The target was a polyketide cyclase from Exiguobacterium.

Target sequence: MPIAKLMSRDESCDVTIESYAYAYPDADNIHDAAWHRNWVGLHTPDHRITFDDVMLDSLLVAHYIPMFESFVAGDVSEVEFEPTEPFVSLTVTRRDGDGDEVTVKGYLEHPLEGESEELAFTFETSVSNVTRFLEGLQAIADAYPIRDL

Starting minibinder: MKIPEKLFAHMVGHLMRRYKDNPEKLKKRLARKAEKYGIDYSTLENPKKFDPNISEEGIKEFKKVVEKIKESQ

Modelled complex:
Amino acid sequence: MPIAKLMSRDESCDVTIESYAYAYPDADNIHDAAWHRNWVGLHTPDHRITFDDVMLDSLLVAHYIPMFESFVAGDVSEVEFEPTEPFVSLTVTRRDGDGDEVTVKGYLEHPLEGESEELAFTFETSVSNVTRFLEGLQAIADAYPIRDL
Amino acid sequence: MKIPEKLFAHMVGHLMRRYKDNPEKLKKRLARKAEKYGIDYSTLENPKKFDPNISEEGIKEFKKVVEKIKESQ
Repeated sequence: MPIAKLMSRDESCDVTIESYAYAYPDADNIHDAAWHRNWVGLHTPDHRITFDDVMLDSLLVAHYIPMFESFVAGDVSEVEFEPTEPFVSLTVTRRDGDGDEVTVKGYLEHPLEGESEELAFTFETSVSNVTRFLEGLQAIADAYPIRDL
Repeated sequence: MKIPEKLFAHMVGHLMRRYKDNPEKLKKRLARKAEKYGIDYSTLENPKKFDPNISEEGIKEFKKVVEKIKESQ
């Protein structure tokens, strides 16, 4: 199951994005063909939020994989991950040049039934945990490749 | 611009379709993407670039949204 999970260093927080289908499997154009149905989760000590919507697409995932690769390699110190629908967006930053101190600043905005539309969150993590998130993005891209029609 | 042109066009096309009947949300989403990627609003002048099947009425409505974004600057 192609899941990109970003866990905090102490495992008290995580963000999870799963692609489980093409949103428009019978699309007759490349734009609609790219979109995914996503389960999205945020767990923190104070929040447990999940929702199901169209958020990722295969073009976006392909765009962010090399950005996260560069981050993991140490070639850049920040990735601003923002899906087209920014239901969850993440800024992943290395602190002070220590190769393993990573801060995740995230934002959740989703109109669920009667729930808050907006939530900011922050947690600390490691390069190893970002690498697992990148591996999850690669798994998503492998399962839901860009479709040529 | 800070994003491949094909990916940006793909994003804009999605937002136009998703928020066809919600011009305030479309404005908010487009303004956010334009700011994030440093987009010149002249790139939004031809909505057929993003939705080739857009109607004449859809073109007029999209142009209103772009003008409102420009007014917010």

All structures and binding outcomes here were predicted by computation, not measured in an assay.

The first variant made the binder substitutions L7->R, M11->Q and Y37->Q, and was computed to be strongly unfavorable. In helix 1, L7 had rested against the target's L59 and H63, and M11 against T84, while Y37 in helix 2 only grazed the target. No reliable pose emerged, perhaps because polar side chains suited those nonpolar contacts poorly.

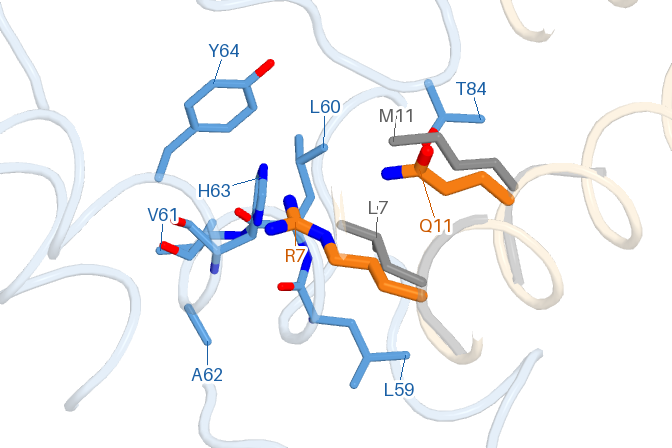
L7->R and M11->Q laid onto the earlier pose, with old side chains gray, new ones orange, and target residues including L59, H63 and T84 blue. Only one of the repeated predictions is pictured each time, with dashes for its possible hydrogen bonds; the text counts only contacts that most of the models share.

L7->I alone was computed to be neutral. Isoleucine kept the contact with the target's H63 but lost L59, while the binder's M11 picked up the target's L60, apparently an even trade. The starting design remained the current lead.

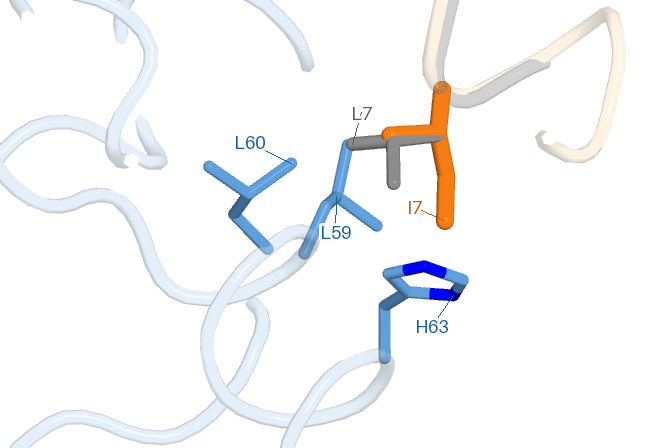
L7->I beside target residues L59, L60 and H63.

Combining M11->L, K25->H and K36->N was computed to be unfavorable. In helix 2, K36 had formed a salt bridge and a backbone hydrogen bond with the target's E80, whereas K25 only brushed E109. Losing that bridge may have mattered, but the variant's placement was too uncertain to tell.

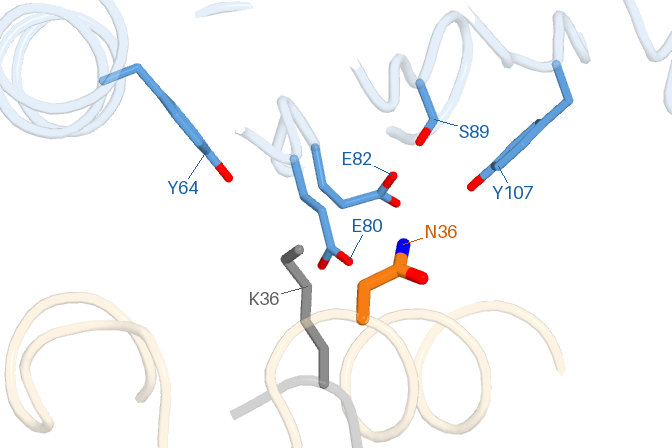
K36->N near target residues E80 and E82.

With R29->I, K33->Q and Y37->A, all in helix 2, predicted binding was essentially unchanged, and the current lead stayed. I29 gave up salt bridges to the target's E85 and E109 but still touched P86, and A37 made no lasting contact. Q33 hydrogen-bonded to the target's E82 and kept the bonds to the backbone of P83 and T84. Those bonds, with a new bridge from the binder's K36 to E82, may have offset the losses.

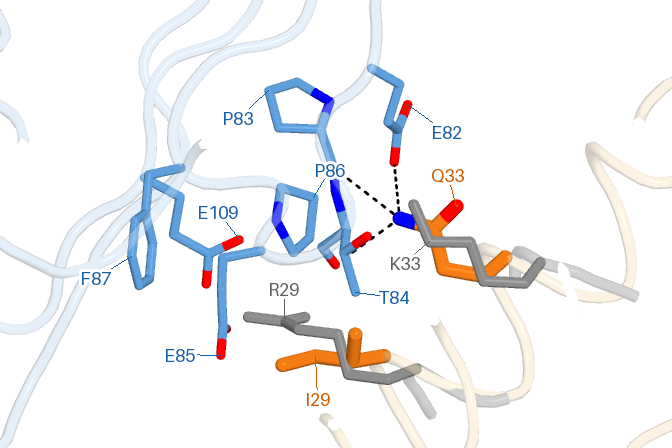
K33->Q and R29->I along target residues E82 to F87 and E109.

R17->I, Y19->G and R29->E together were computed to be highly unfavorable, leaving no dependable pose. The binder's R17 had paired with the target's D32, and both Y19 and R29 had engaged E85. Glutamate at 29 plausibly repelled this acidic patch, and glycine may have loosened helix 1.

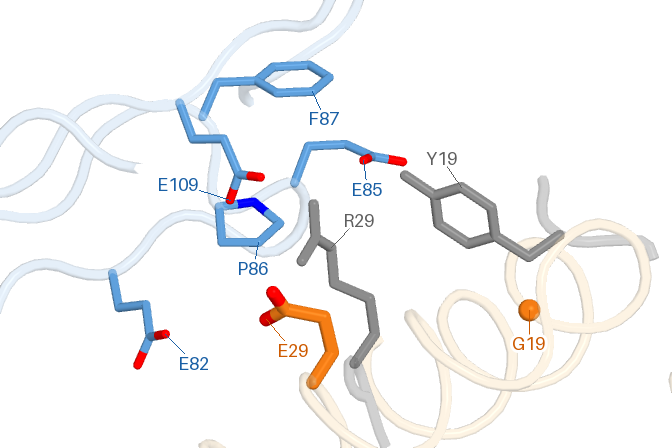
R29->E and Y19->G near target residues E85, P86 and E109.

The next variant, M11->L, R17->Y and Y19->R, was also computed to be strongly unfavorable. It replaced the side chains that had bonded to the target's D32 and E85, and no clear arrangement took their place. Moving the positive charge along helix 1 apparently did not compensate.

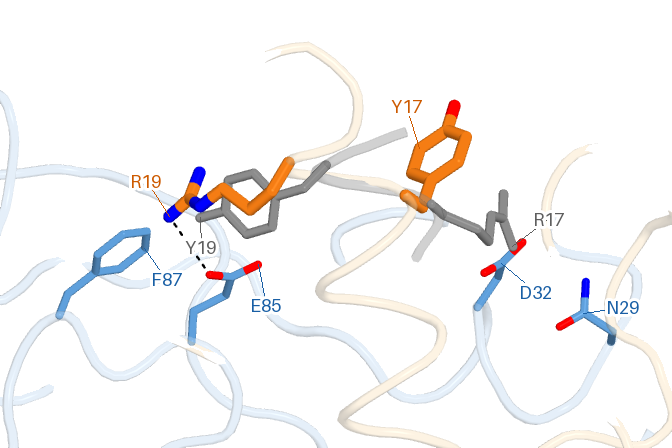
Y19->R and R17->Y near target residues D32 and E85.

For L15->N, R18->Y and K25->L, the computed effect was unfavorable. In helix 1, L15 had leaned on the target's T84, and R18 had bridged D53 and E85. The new contacts were uncertain, but a neutral tyrosine could not have replaced those charge pairs.

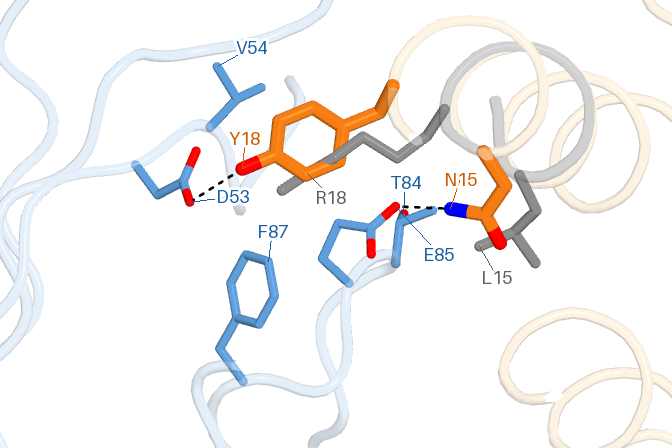
R18->Y and L15->N near target residues D53, T84 and E85.

R18->W on its own was computed to be unfavorable. The salt bridges to the target's D53 and E85 gave way to an ill-defined pose. Because this substitution stood alone, it suggested that the site preferred a long, positive side chain to aromatic bulk.

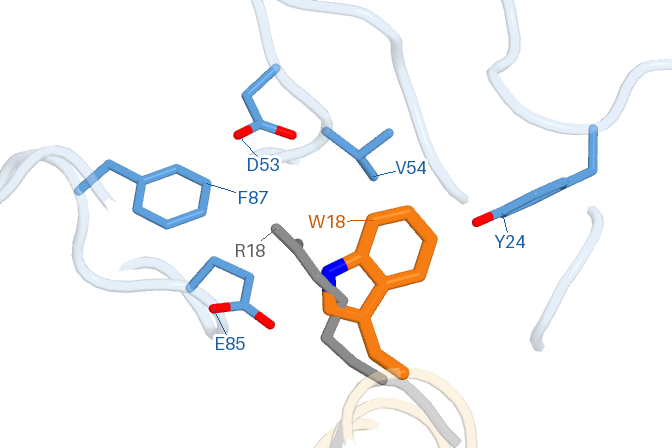
R18->W among target residues D53, V54 and E85.

L15->T, R18->H and Y19->E were computed to be unfavorable in combination, with no settled pose. Histidine is shorter than arginine and mostly uncharged, and the new glutamate replaced a hydrogen-bond partner of the target's E85, so a poorer charge match was a likely cause.

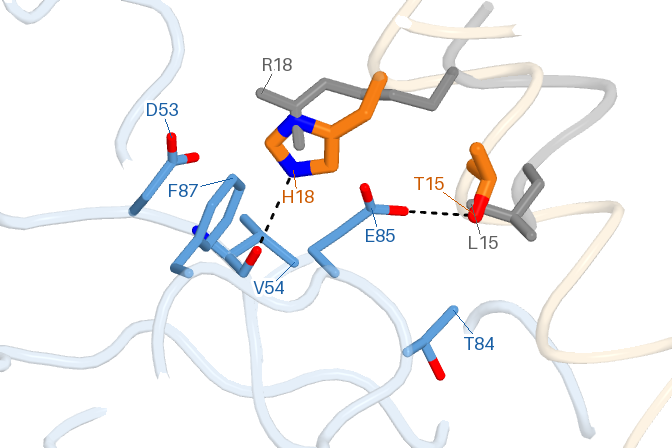
R18->H and L15->T near target residues D53, T84 and E85.

L7->I, H14->R and Y37->I together were computed to be favorable, and all were carried into the current lead. In helix 1, H14 had touched the target's W35, T84 and E85, whereas R14 lay against H31 and W35 and formed a salt bridge with D57. The binder's I37 met the target's E82, and the binder's K2 paired with E80, although H10 lost contact with the target's H31 and W35. Since L7->I alone had been neutral, arginine's reach and charge offered a plausible explanation, but its effect was not isolated.

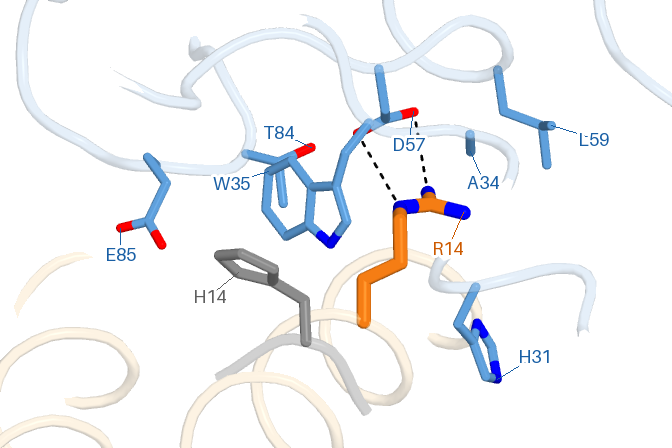
H14->R among target residues H31, W35, D57 and E85.

Against this new lead, R14->K, L15->P and R18->L were computed to be strongly unfavorable. The binder could no longer be placed reliably. Proline probably disrupted helix 1, leucine could not pair with the target's D53 and E85, and lysine may have imitated arginine poorly at D57.

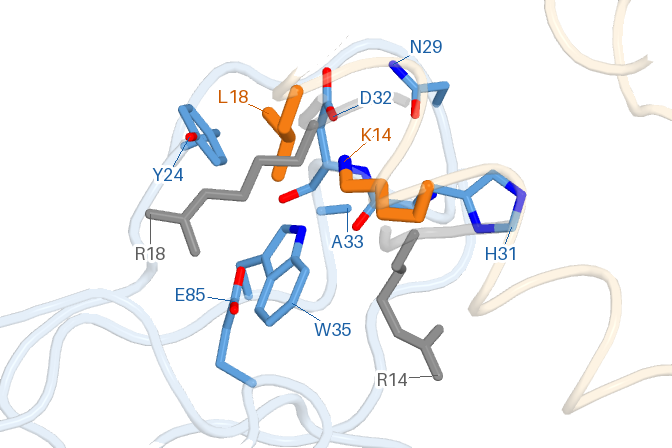
R14->K and R18->L laid onto the earlier pose, near target residues H31, W35 and E85.

The computed effect of I3->L, M11->V and R14->E was sharply unfavorable, with no trustworthy pose. The binder's I3 had only skimmed the target, while M11 had contacted the target's L60 and T84. Placing a negative charge where R14 had paired with the target's D57 was the most obvious suspect.

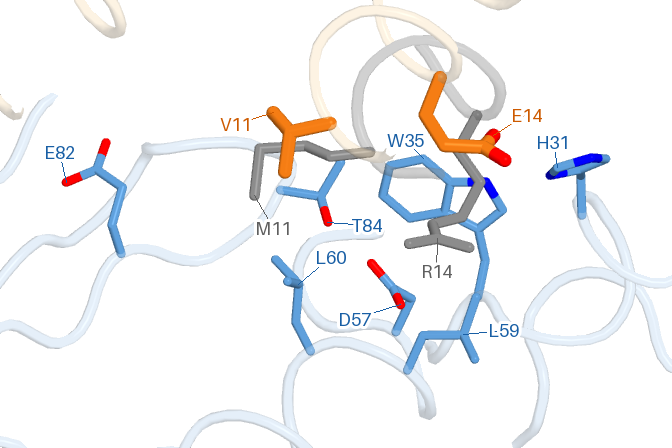
R14->E and M11->V near target residues W35, D57, L60 and T84.

I54->P, in a binder loop, was computed to be highly unfavorable. I54 had no persistent target contact, so contacts did not explain why the pose became uncertain. Proline may have disturbed the binder's own fold.

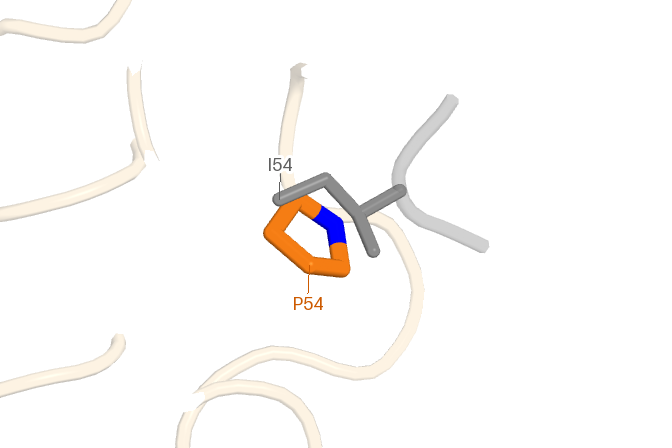
I54->P, with no target residue close enough to draw.

I69->L, in helix 4, was computed to be favorable and joined the current lead. Neither side chain held a contact with the target. Elsewhere, the binder's R32 exchanged the target's E109 for E82 and S89, while I3 gained the target's H63 and L15 lost W35. A shift in internal packing was conceivable, but the cause remained unclear.

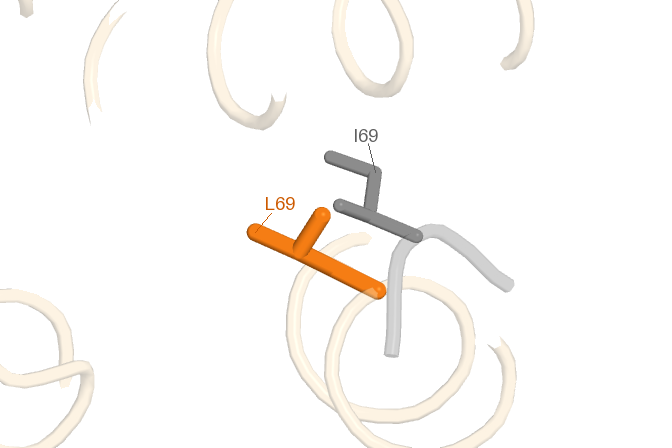
I69->L, with no target residue within drawing range.

A variant carrying K2->R, L15->S and R18->P was computed to be strongly unfavorable, and its position on the target was unresolved. Loop residue K2 had paired with the target's E80, L15 had rested on T84, and R18 had bridged D53 and E85. Arginine preserved the charge at position 2, but proline removed it at 18 and may also have bent helix 1.

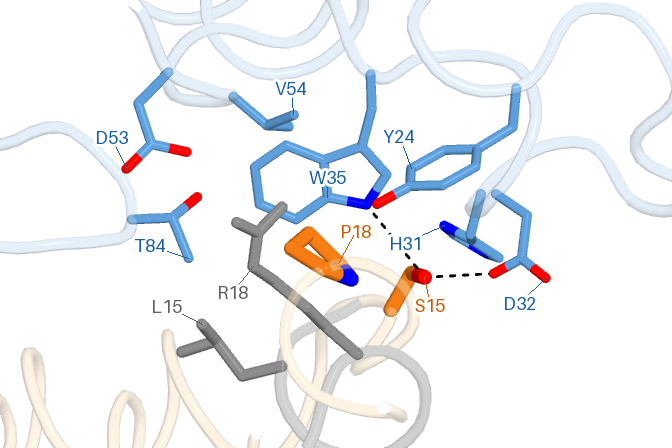
R18->P and L15->S near target residues W35, D53, V54 and T84.

I37->Y, F50->Y and K60->E were computed to be favorable as a set, which became the current lead. The restored Y37 hydrogen-bonded to the target's Y64, as isoleucine could not. Loop residue Y50 kept a backbone hydrogen bond to the target's H31, and position 60 in helix 4 stayed out of contact. The binder's H10 also gained the target's I30 and H31, and M11 regained L60, though some other contacts lapsed. No single substitution could take the credit.

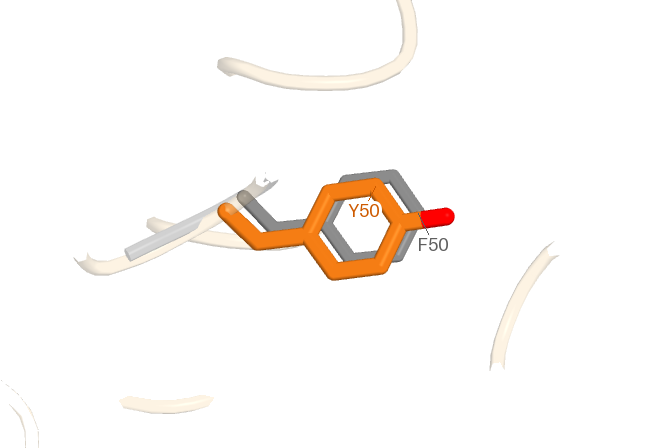
F50->Y, with no target residue near enough to show.

For H10->L, G13->A and R14->A, all in helix 1, the computed effect was highly unfavorable. L10 still touched the target's H31 and L59 but lost I30, and A13 settled against H31. A14 kept only W35, giving up H31, the salt bridge to D57 and a hydrogen bond to T84. The binder's R18 also lost its bridge to the target's D53. Removing the long, charged side chain at 14 was a likely contributor, though it was not tested alone.

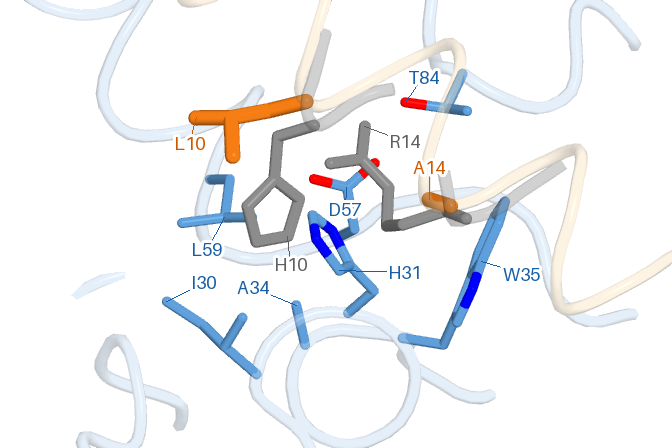
R14->A and H10->L among target residues I30, H31, W35, D57 and L59.

The best design overall carried L7->I, H14->R, F50->Y, K60->E and I69->L, with position 37 back at its original tyrosine. It was computed to be far more favorable than the start, with a confidently predicted interface.

Final minibinder: MKIPEKIFAHMVGRLMRRYKDNPEKLKKRLARKAEKYGIDYSTLENPKKYDPNISEEGIEEFKKVVEKLKESQ

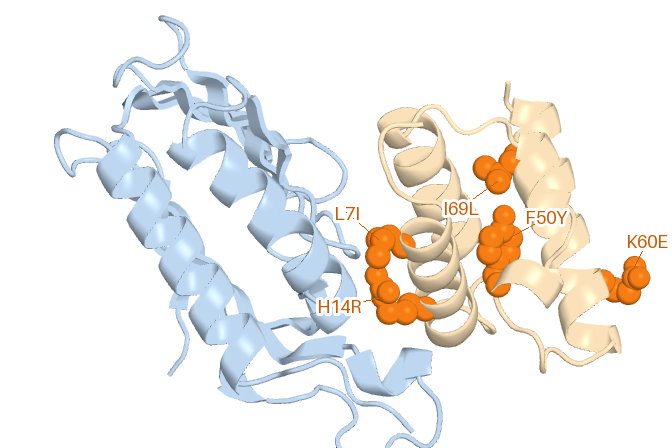
The whole final complex, with the target pale blue, the binder pale orange, and side chains that differ from the start as orange spheres.

Taken together, the predictions favored a positively charged binder face against this acidic surface. In helix 1, that meant arginines at 14, 17 and 18, pairing respectively with the target's D57, with D32, and with both D53 and E85. Y19 added a hydrogen bond to E85, and H10 lay against I30, H31 and L59. Nonpolar side chains at binder positions 7, 11 and 15 covered the target's H63, L60 and T84, with leucine or isoleucine equally acceptable at 7.

In helix 2, the favored design placed lysines and arginines at 25, 28, 29, 32, 33 and 36 opposite the target's glutamates, and tyrosine at 37 beside the target's Y64. Positions 29, 33 and 37 appeared more tolerant, having accepted uncharged replacements together. The predictions disfavored variants that put acidic residues at 14, 19 or 29, replaced the arginines at 14, 17 or 18, or introduced proline into helix 1 or at loop position 54, although most of those substitutions were tried only in combination.